# Shaping an antibody interface on a clan AA aspartic protease

The target is a clan AA aspartic protease from Candidatus Gottesmanbacteria, possibly a single domain of the protein. The site spans a short helix, several strands and their connecting loops, mixing hydrophobic and charged side chains.

Target sequence: MIYLSASHHPHAKVHVKFNNTWSTVDCLIDTGFSSGIALPVKYLSLINERAKWRQSFELADGSLVELDVYKLSIRYADKTKIVSAIFSQGKDALLGVEFLDGYSLFLDLKNYKVSLS

Starting antibody Fv: VH: QVQLVESGGGVVQPGRSLRLSCASSGFTLIYHSMHWVRQPPGKGLEWVAFISLSGRFKYYSDSVKGRFTISRDNSKNTVYLQMNSLRAEDTALYYCAREGGTEFFTANFDYWGQGTLVTVSS VL: EIVLTQSPSSLSASVQDRVTITCRASQVIKRSLAWFQQKPGKAPKLLIYAASKLQSGVPSRFRGSGSGTDFTLTISSLQPEDFATYYCQQILTSERTFGGGTKVDIK

Predicted starting complex, target first:
Amino acid sequence: MIYLSASHHPHAKVHVKFNNTWSTVDCLIDTGFSSGIALPVKYLSLINERAKWRQSFELADGSLVELDVYKLSIRYADKTKIVSAIFSQGKDALLGVEFLDGYSLFLDLKNYKVSLS
Amino acid sequence: QVQLVESGGGVVQPGRSLRLSCASSGFTLIYHSMHWVRQPPGKGLEWVAFISLSGRFKYYSDSVKGRFTISRDNSKNTVYLQMNSLRAEDTALYYCAREGGTEFFTANFDYWGQGTLVTVSS
Amino acid sequence: EIVLTQSPSSLSASVQDRVTITCRASQVIKRSLAWFQQKPGKAPKLLIYAASKLQSGVPSRFRGSGSGTDFTLTISSLQPEDFATYYCQQILTSERTFGGGTKVDIK
Repeated sequence: MIYLSASHHPHAKVHVKFNNTWSTVDCLIDTGFSSGIALPVKYLSLINERAKWRQSFELADGSLVELDVYKLSIRYADKTKIVSAIFSQGKDALLGVEFLDGYSLFLDLKNYKVSLS
Repeated sequence: QVQLVESGGGVVQPGRSLRLSCASSGFTLIYHSMHWVRQPPGKGLEWVAFISLSGRFKYYSDSVKGRFTISRDNSKNTVYLQMNSLRAEDTALYYCAREGGTEFFTANFDYWGQGTLVTVSS
Repeated sequence: EIVLTQSPSSLSASVQDRVTITCRASQVIKRSLAWFQQKPGKAPKLLIYAASKLQSGVPSRFRGSGSGTDFTLTISSLQPEDFATYYCQQILTSERTFGGGTKVDIK
């Protein structure tokens, strides 16, 4: 499911595989985020996957931070992709360009329409 | 309330070993990377060691590399520093520090313990 | 290893003075710099992160600025509780090196 929030930000509900279980995660669509998904740290207790590497990320304030990077499976509209995932202290999950690549994202803030196909 | 309590410090002779513990409470340890930082008496802060939240990645300052080992036991909410082949220059107050904050991606040392004193002397 | 050079190493000031402390990095660290305050017998306390962002609960008289290699901590009107030692820390890498410290004493 894809929708605009009350503040007009695009969101998608996707399925993320945690260990052997699929869970629905409501994600803010963020074309400024290069990786696949950023998840709140509360989801760490649900995974058995080990971090694969560490990578530097530039934040909006211009600072850099090193973070553990994981590989996770995400399913949307009967398609499954394995993407890079990081965990954050924030409350929102982000869906980034690595996941969105291969979809058409349409955002019309004049008519309040959004689609991902 | 977030708390970090270091223990295991003491007086030891050069060449001996010591194991420090950092007991955590008031937060979920598995969500946080952790560090050890030391301060020799009357001197400045020196970063010592890092362990990532997954426990998979560990980094050390050049002054302790090969001699010290950081580890974590998340079931006991505790981080450890195994210190081998101790030298006089390792004499310091040893702090553990948490990476955290309220921002989306944060690696700031937002909480510290009170420290445990290690004295290496003959 | 990223080396941080603080100056001055110590200073004396009066209540209400404006105090400025500098930190220079040996390589470009963009905005990946934090400032800490330490009082005798206490653990360090985070004041500023991301070069200029104020940590929650820190008075607005503390101000951080700079990017790249040159950074400044300013206390606009020094208060009695501000007499302490101040440290910068780089957070670009997981090897969190600190500056040598700046002791701020009462004049």

Numbering is sequential along each chain, and antibody residues are marked VH or VL. All structures and outcomes here come from a prediction model rather than an assay. Each step is compared with the current lead, the best design so far.

## CDR-H1 and the target helix

Step 1 combines VH Tyr31Phe with VL Leu92Trp, and predicted affinity decreases sharply. In the lead, VH Tyr31 rests against target Val41, Lys42 and Leu44 and makes a backbone hydrogen bond to Gln89, while VL Leu92 touches target Leu64. The variant has no reliable pose, so the lost hydroxyl and the bulky indole are both suspects.

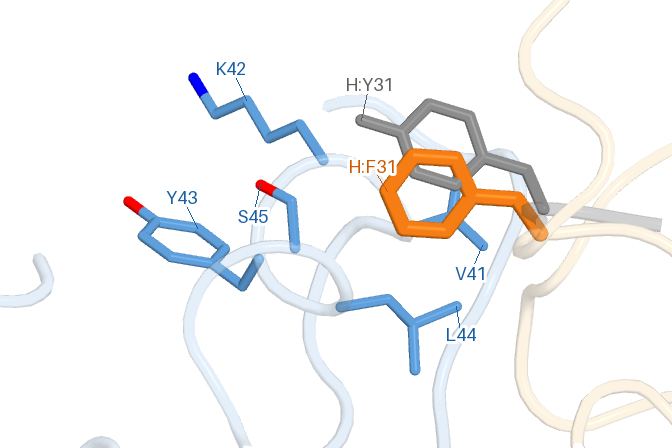
VH Tyr31Phe, overlaid on the earlier pose near target Val41, Lys42 and Leu44, with the old side chain gray, the new one orange and the target blue. These views use one predicted model apiece and draw its polar contacts as dashes; only those that persist from model to model count as bonds in the text.

Step 2 pairs VH Tyr31Phe with VH Tyr59Asp, for a large predicted loss. Aspartate might seem a good partner for target Arg54, but it removes the ring of VH Tyr59 that lies against that arginine. The model again cannot place the antibody with confidence.

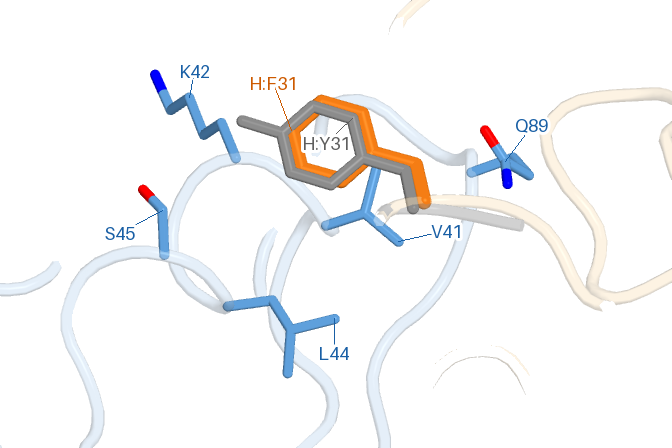
VH Tyr31Phe beside target Val41, Lys42, Leu44 and Gln89.

In step 3, VH Ile30Met alone is predicted to bind more tightly and becomes the current lead. Isoleucine touches target Ser45, whereas methionine reaches Leu44. The longer, flexible side chain probably finds a better hydrophobic partner there.

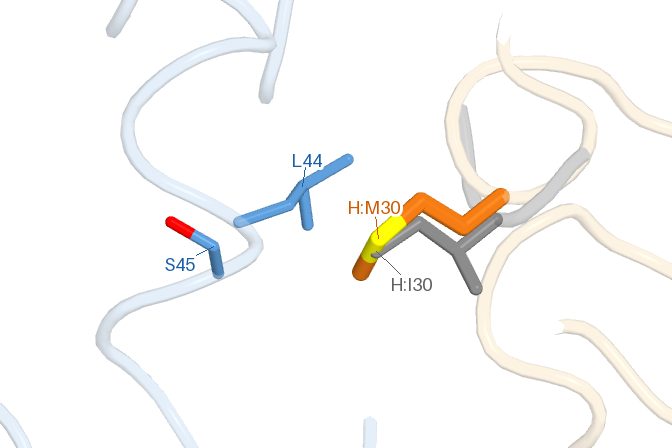
VH Ile30Met with target Leu44 and Ser45.

Step 4 tries VH Tyr31Phe with VH Phe105Thr, and the variant is much less likely to bind, by the model. VH Phe105 in CDR-H3 covers target Leu59, Leu67, Ile86 and Ser88, a mostly hydrophobic patch that threonine is probably too small to fill. No dependable pose emerges. Every Tyr31Phe variant shares this result, although each carries a second substitution.

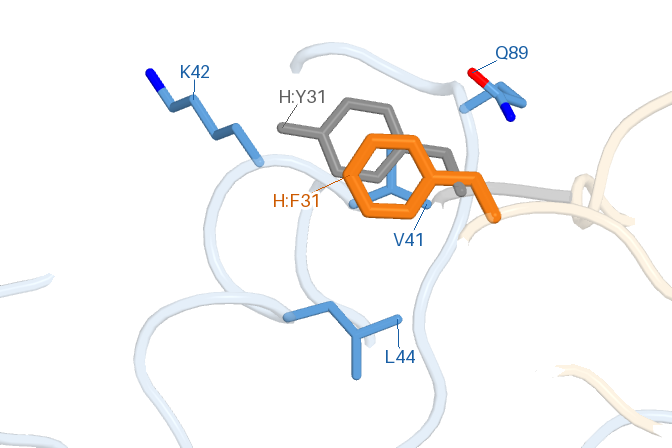
VH Tyr31Phe near target Val41, Lys42, Leu44 and Gln89.

## CDR-H2 and the neighboring loops

With VH His32Tyr and VH Arg56Asp in step 5, predicted binding is improved, and both are carried forward. VH position 32 only grazes target Gln89 before and after. At VH position 56, aspartate keeps arginine's packing and hydrogen bond with the target Ala51 backbone region and adds a salt bridge to Arg50. Complementary charge is the likeliest explanation, though neither substitution is tested alone.

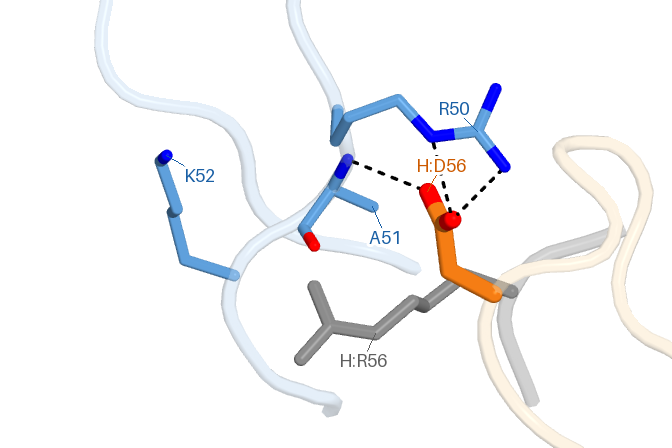
VH Arg56Asp beside target Arg50, Ala51 and Lys52.

Step 6, VH Phe105Leu with VL Ser94Asn, is predicted to bind far more weakly. Leucine touches the same target residues as phenylalanine, but may fill the patch less fully. Asparagine keeps serine's hydrogen bonds to target Arg54 and Glu66, except for a backbone bond to Glu66. VH Glu103 also comes close to target Asp61, where the like charges could repel.

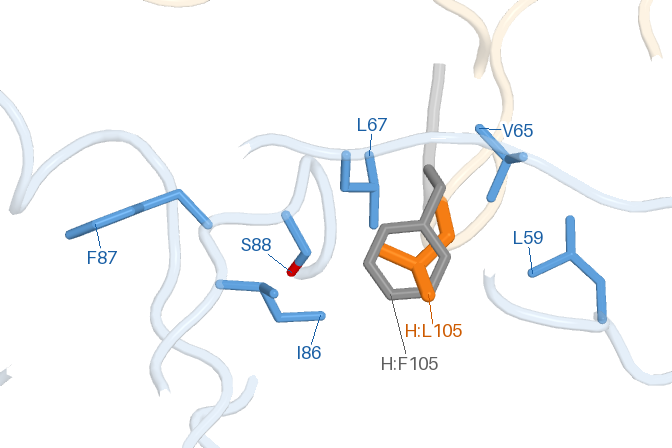
VH Phe105Leu among target Leu59, Leu67, Ile86 and Ser88.

Step 7 introduces VH Met30Lys and VH Tyr59Trp, and predicted affinity falls steeply. Lysine leaves target Leu44 for Ser45, giving up the contact methionine made. Tryptophan, despite its larger ring, hardly reaches target Arg54. Either loss of packing could contribute.

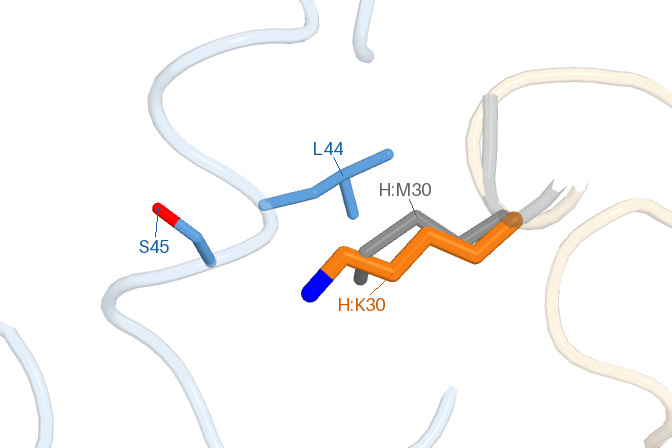
VH Met30Lys with target Leu44 and Ser45.

## The interface serines and their surroundings

For step 8, VH Ser54Glu plus VL Ser32Phe, predicted binding is greatly reduced. VH Ser54 hydrogen-bonds to target Asp68, so glutamate would set one carboxylate beside another. VL Ser32 lightly touches target Leu64, where a ring may not fit. Both explanations are tentative, since the variant's pose is uncertain.

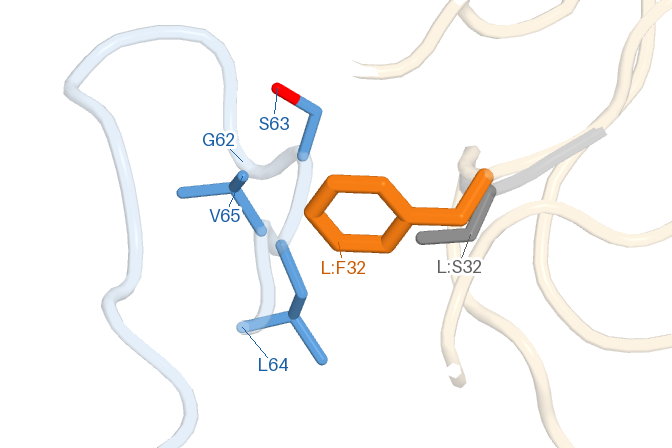
VL Ser32Phe, overlaid on the earlier pose near target Ser63, Leu64 and Val65.

Step 9 makes just one substitution, VH Ser52Tyr, and brings a large predicted loss. This serine also hydrogen-bonds to target Asp68. Tyrosine retains a hydroxyl but holds it much farther from the backbone, on a ring that probably crowds the site. The model finds no convincing pose.

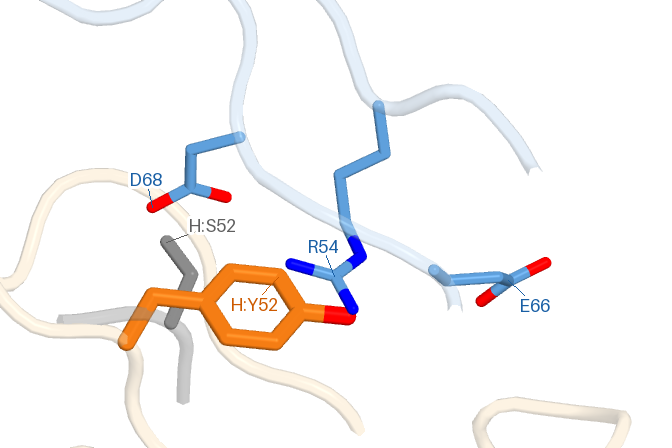
VH Ser52Tyr near target Arg54, Glu66 and Asp68.

In step 10, VH Tyr31Asn and VL Ser32Thr lower predicted affinity substantially. Asparagine preserves the backbone bond to target Gln89 and the Val41 contact, but loses Lys42 and Leu44. Threonine gains packing against target Ser63 and Leu64. Reduced coverage of the helix is the more apparent cost.

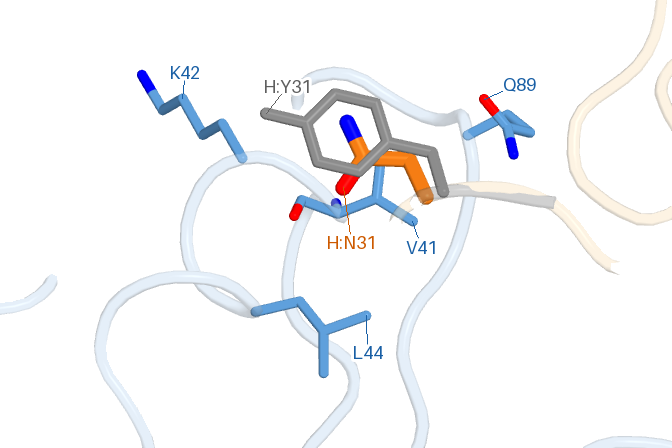
VH Tyr31Asn with target Val41, Lys42, Leu44 and Gln89.

## CDR-H3 against the target strands

The step 11 variant, VH Phe105Val with VL Ala50Leu, is predicted to bind much more weakly. Valine only brushes target Leu59 and leaves the rest of the patch, while leucine settles more firmly than alanine against target Ser63. VH Phe104 loses its backbone bond to target Gln89 and its Gly90 contact, and VL Lys30 loses its salt bridge to target Glu58.

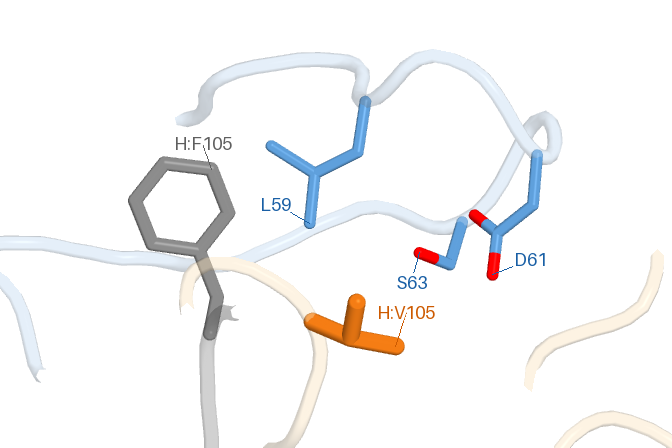
VH Phe105Val near target Leu59, Asp61 and Ser63, with the old binder overlaid on the new pose.

Step 12 tests VH Phe105Glu alone, and predicted binding drops markedly. The charged side chain keeps only a glancing contact with target Leu59, and VH Phe104 again loses its backbone bond to Gln89. This suggests that the Phe105 ring both covers the hydrophobic patch and positions its loop.

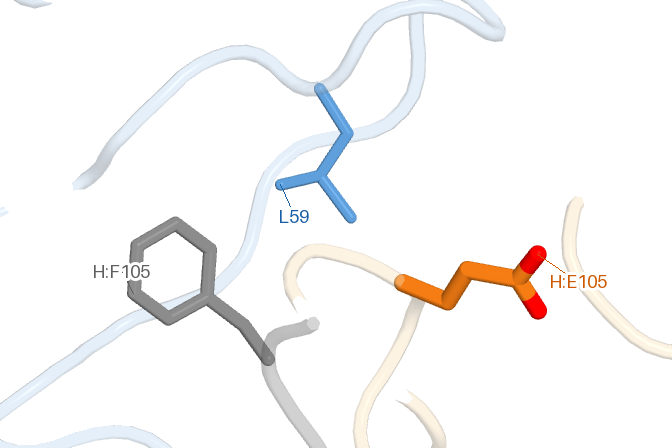
VH Phe105Glu near target Leu59, with the old binder overlaid on the new pose.

## CDR-H1 and CDR-H2 together

Step 13 joins VH Tyr31Asp to VH Leu53Lys, giving a heavy predicted loss. Of tyrosine's target partners, aspartate keeps only Val41. Lysine retains leucine's contact with target Leu44 and adds a hydrogen bond to the Phe87 backbone. Elsewhere, VH Ser54 loses its bond to target Asp68, VH Phe57 its contact with Lys52, and VH Phe104 its bond to Gln89. The new bond apparently cannot offset these losses.

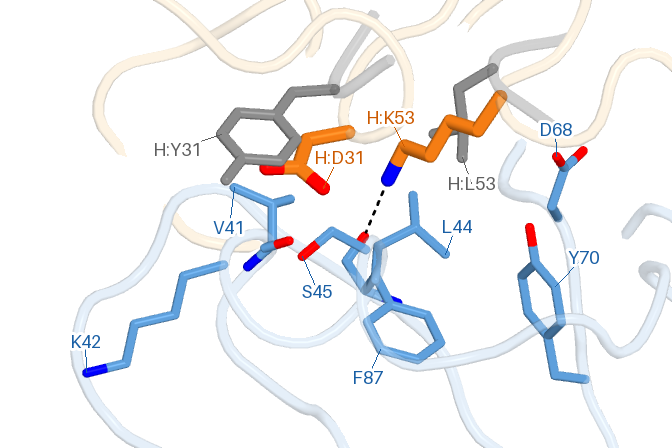
VH Tyr31Asp and VH Leu53Lys with target Val41, Lys42, Leu44, Asp68 and Phe87.

With VH Tyr31Met and VH Ser54Asp in step 14, the model finds binding far less likely. Methionine keeps tyrosine's contacts except target Leu44. Aspartate gains a backbone bond to target Arg50, but replaces serine's hydrogen bond to Asp68 with a nearby like charge. VH Ser52 also releases target Asp68, and VH Asp56 leaves Ala51, consistent with repulsion displacing CDR-H2.

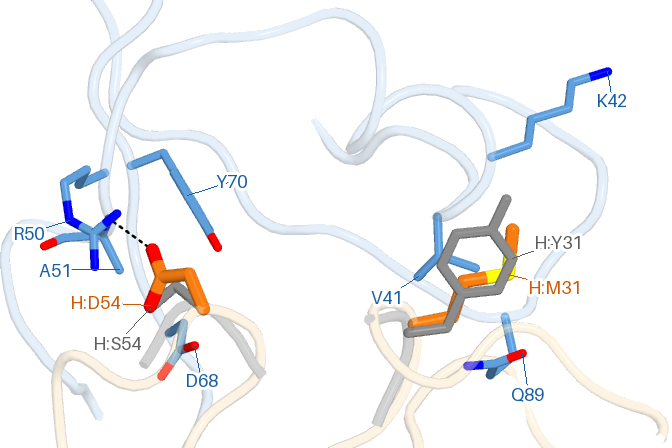
VH Tyr31Met and VH Ser54Asp with target Val41, Lys42, Arg50, Asp68 and Gln89.

## The periphery, CDR-H3 and CDR-L3

Step 15 reverses two charges, VH Lys58Glu and VL Glu95Arg, for a predicted gain, and both join the lead. Neither position makes lasting contact with the target before or after, so direct contacts do not explain the result.

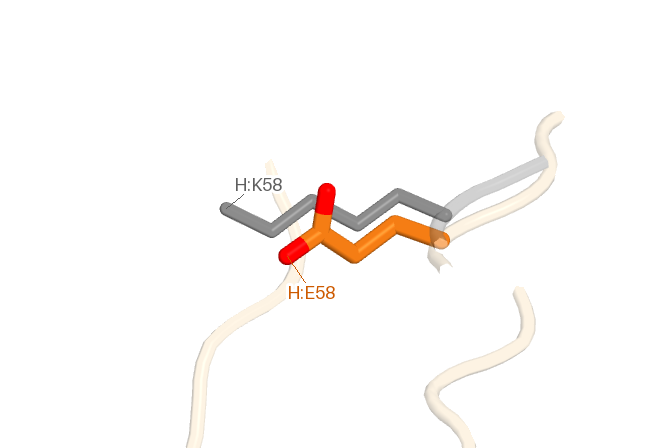
VH Lys58Glu, with no target residue close enough to be drawn.

In step 16, VH Phe104Gln with VL Leu92Val leaves predicted binding essentially unchanged, and the lead stands. Glutamine gives up target Ala38 and Leu94, keeps Ser88, Gly90 and the backbone bond to Gln89, and adds a hydrogen bond to Ser88. Valine loosens the contact with target Leu64. VH Tyr59 gains a bond to target Arg54, but VH Thr106 and Ala107 lose packing, and VH Glu103 nears the like-charged target Asp61. These changes may roughly cancel.

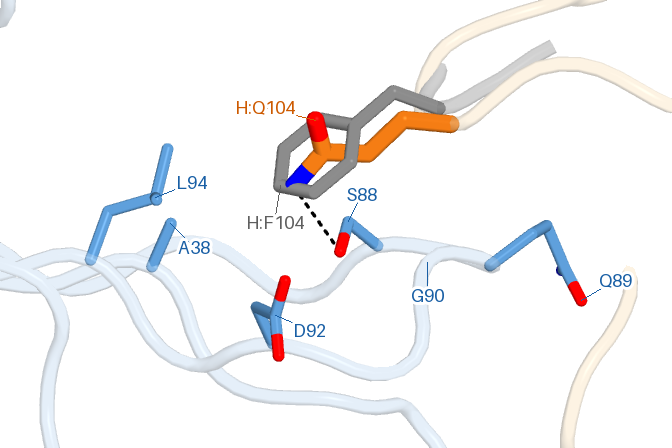
VH Phe104Gln among target Ala38, Ser88, Gln89, Gly90 and Leu94.

## What this target wants

The best design is the step 15 lead, carrying VH Ile30Met, His32Tyr, Arg56Asp and Lys58Glu, plus VL Glu95Arg. It has a confidently modelled interface and is predicted to bind much more tightly than the start.

Final Fv: VH: QVQLVESGGGVVQPGRSLRLSCASSGFTLMYYSMHWVRQPPGKGLEWVAFISLSGDFEYYSDSVKGRFTISRDNSKNTVYLQMNSLRAEDTALYYCAREGGTEFFTANFDYWGQGTLVTVSS VL: EIVLTQSPSSLSASVQDRVTITCRASQVIKRSLAWFQQKPGKAPKLLIYAASKLQSGVPSRFRGSGSGTDFTLTISSLQPEDFATYYCQQILTSRRTFGGGTKVDIK

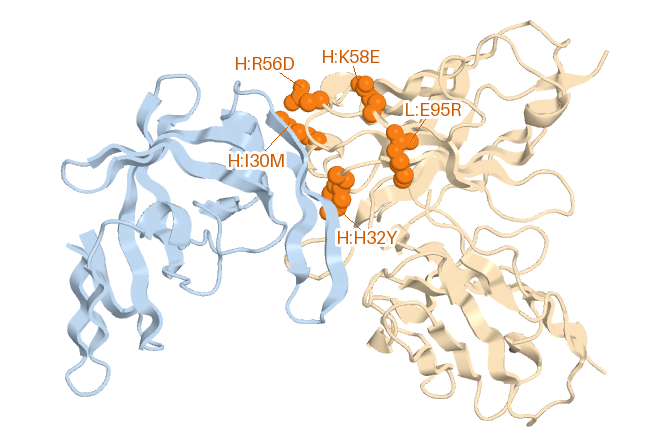
The final complex, with the target pale blue, the antibody pale orange and side chains that differ from the start as orange spheres.

The predictions favor hydrophobic coverage of two target surfaces: VH Met30 and Tyr31 on the helix around Leu44, and VH Phe105 on Leu59, Leu67 and Ile86. Every variant replacing Tyr31 fares much worse, although none isolates it. VH position 104 appears more tolerant, accepting glutamine in a variant that keeps the backbone bond to target Gln89.

At the polar contacts, the predictions favor small hydrogen-bond donors at VH positions 52 and 54 for target Asp68 and, probably, an acid at VH position 56 for Arg50. The best design also keeps VH Tyr59 against target Arg54, and VL Ser94 bonded to Arg54 and Glu66. The model's results argue against acids facing target Asp68, a bulky ring at VH position 52, and smaller or charged replacements for VH Phe105.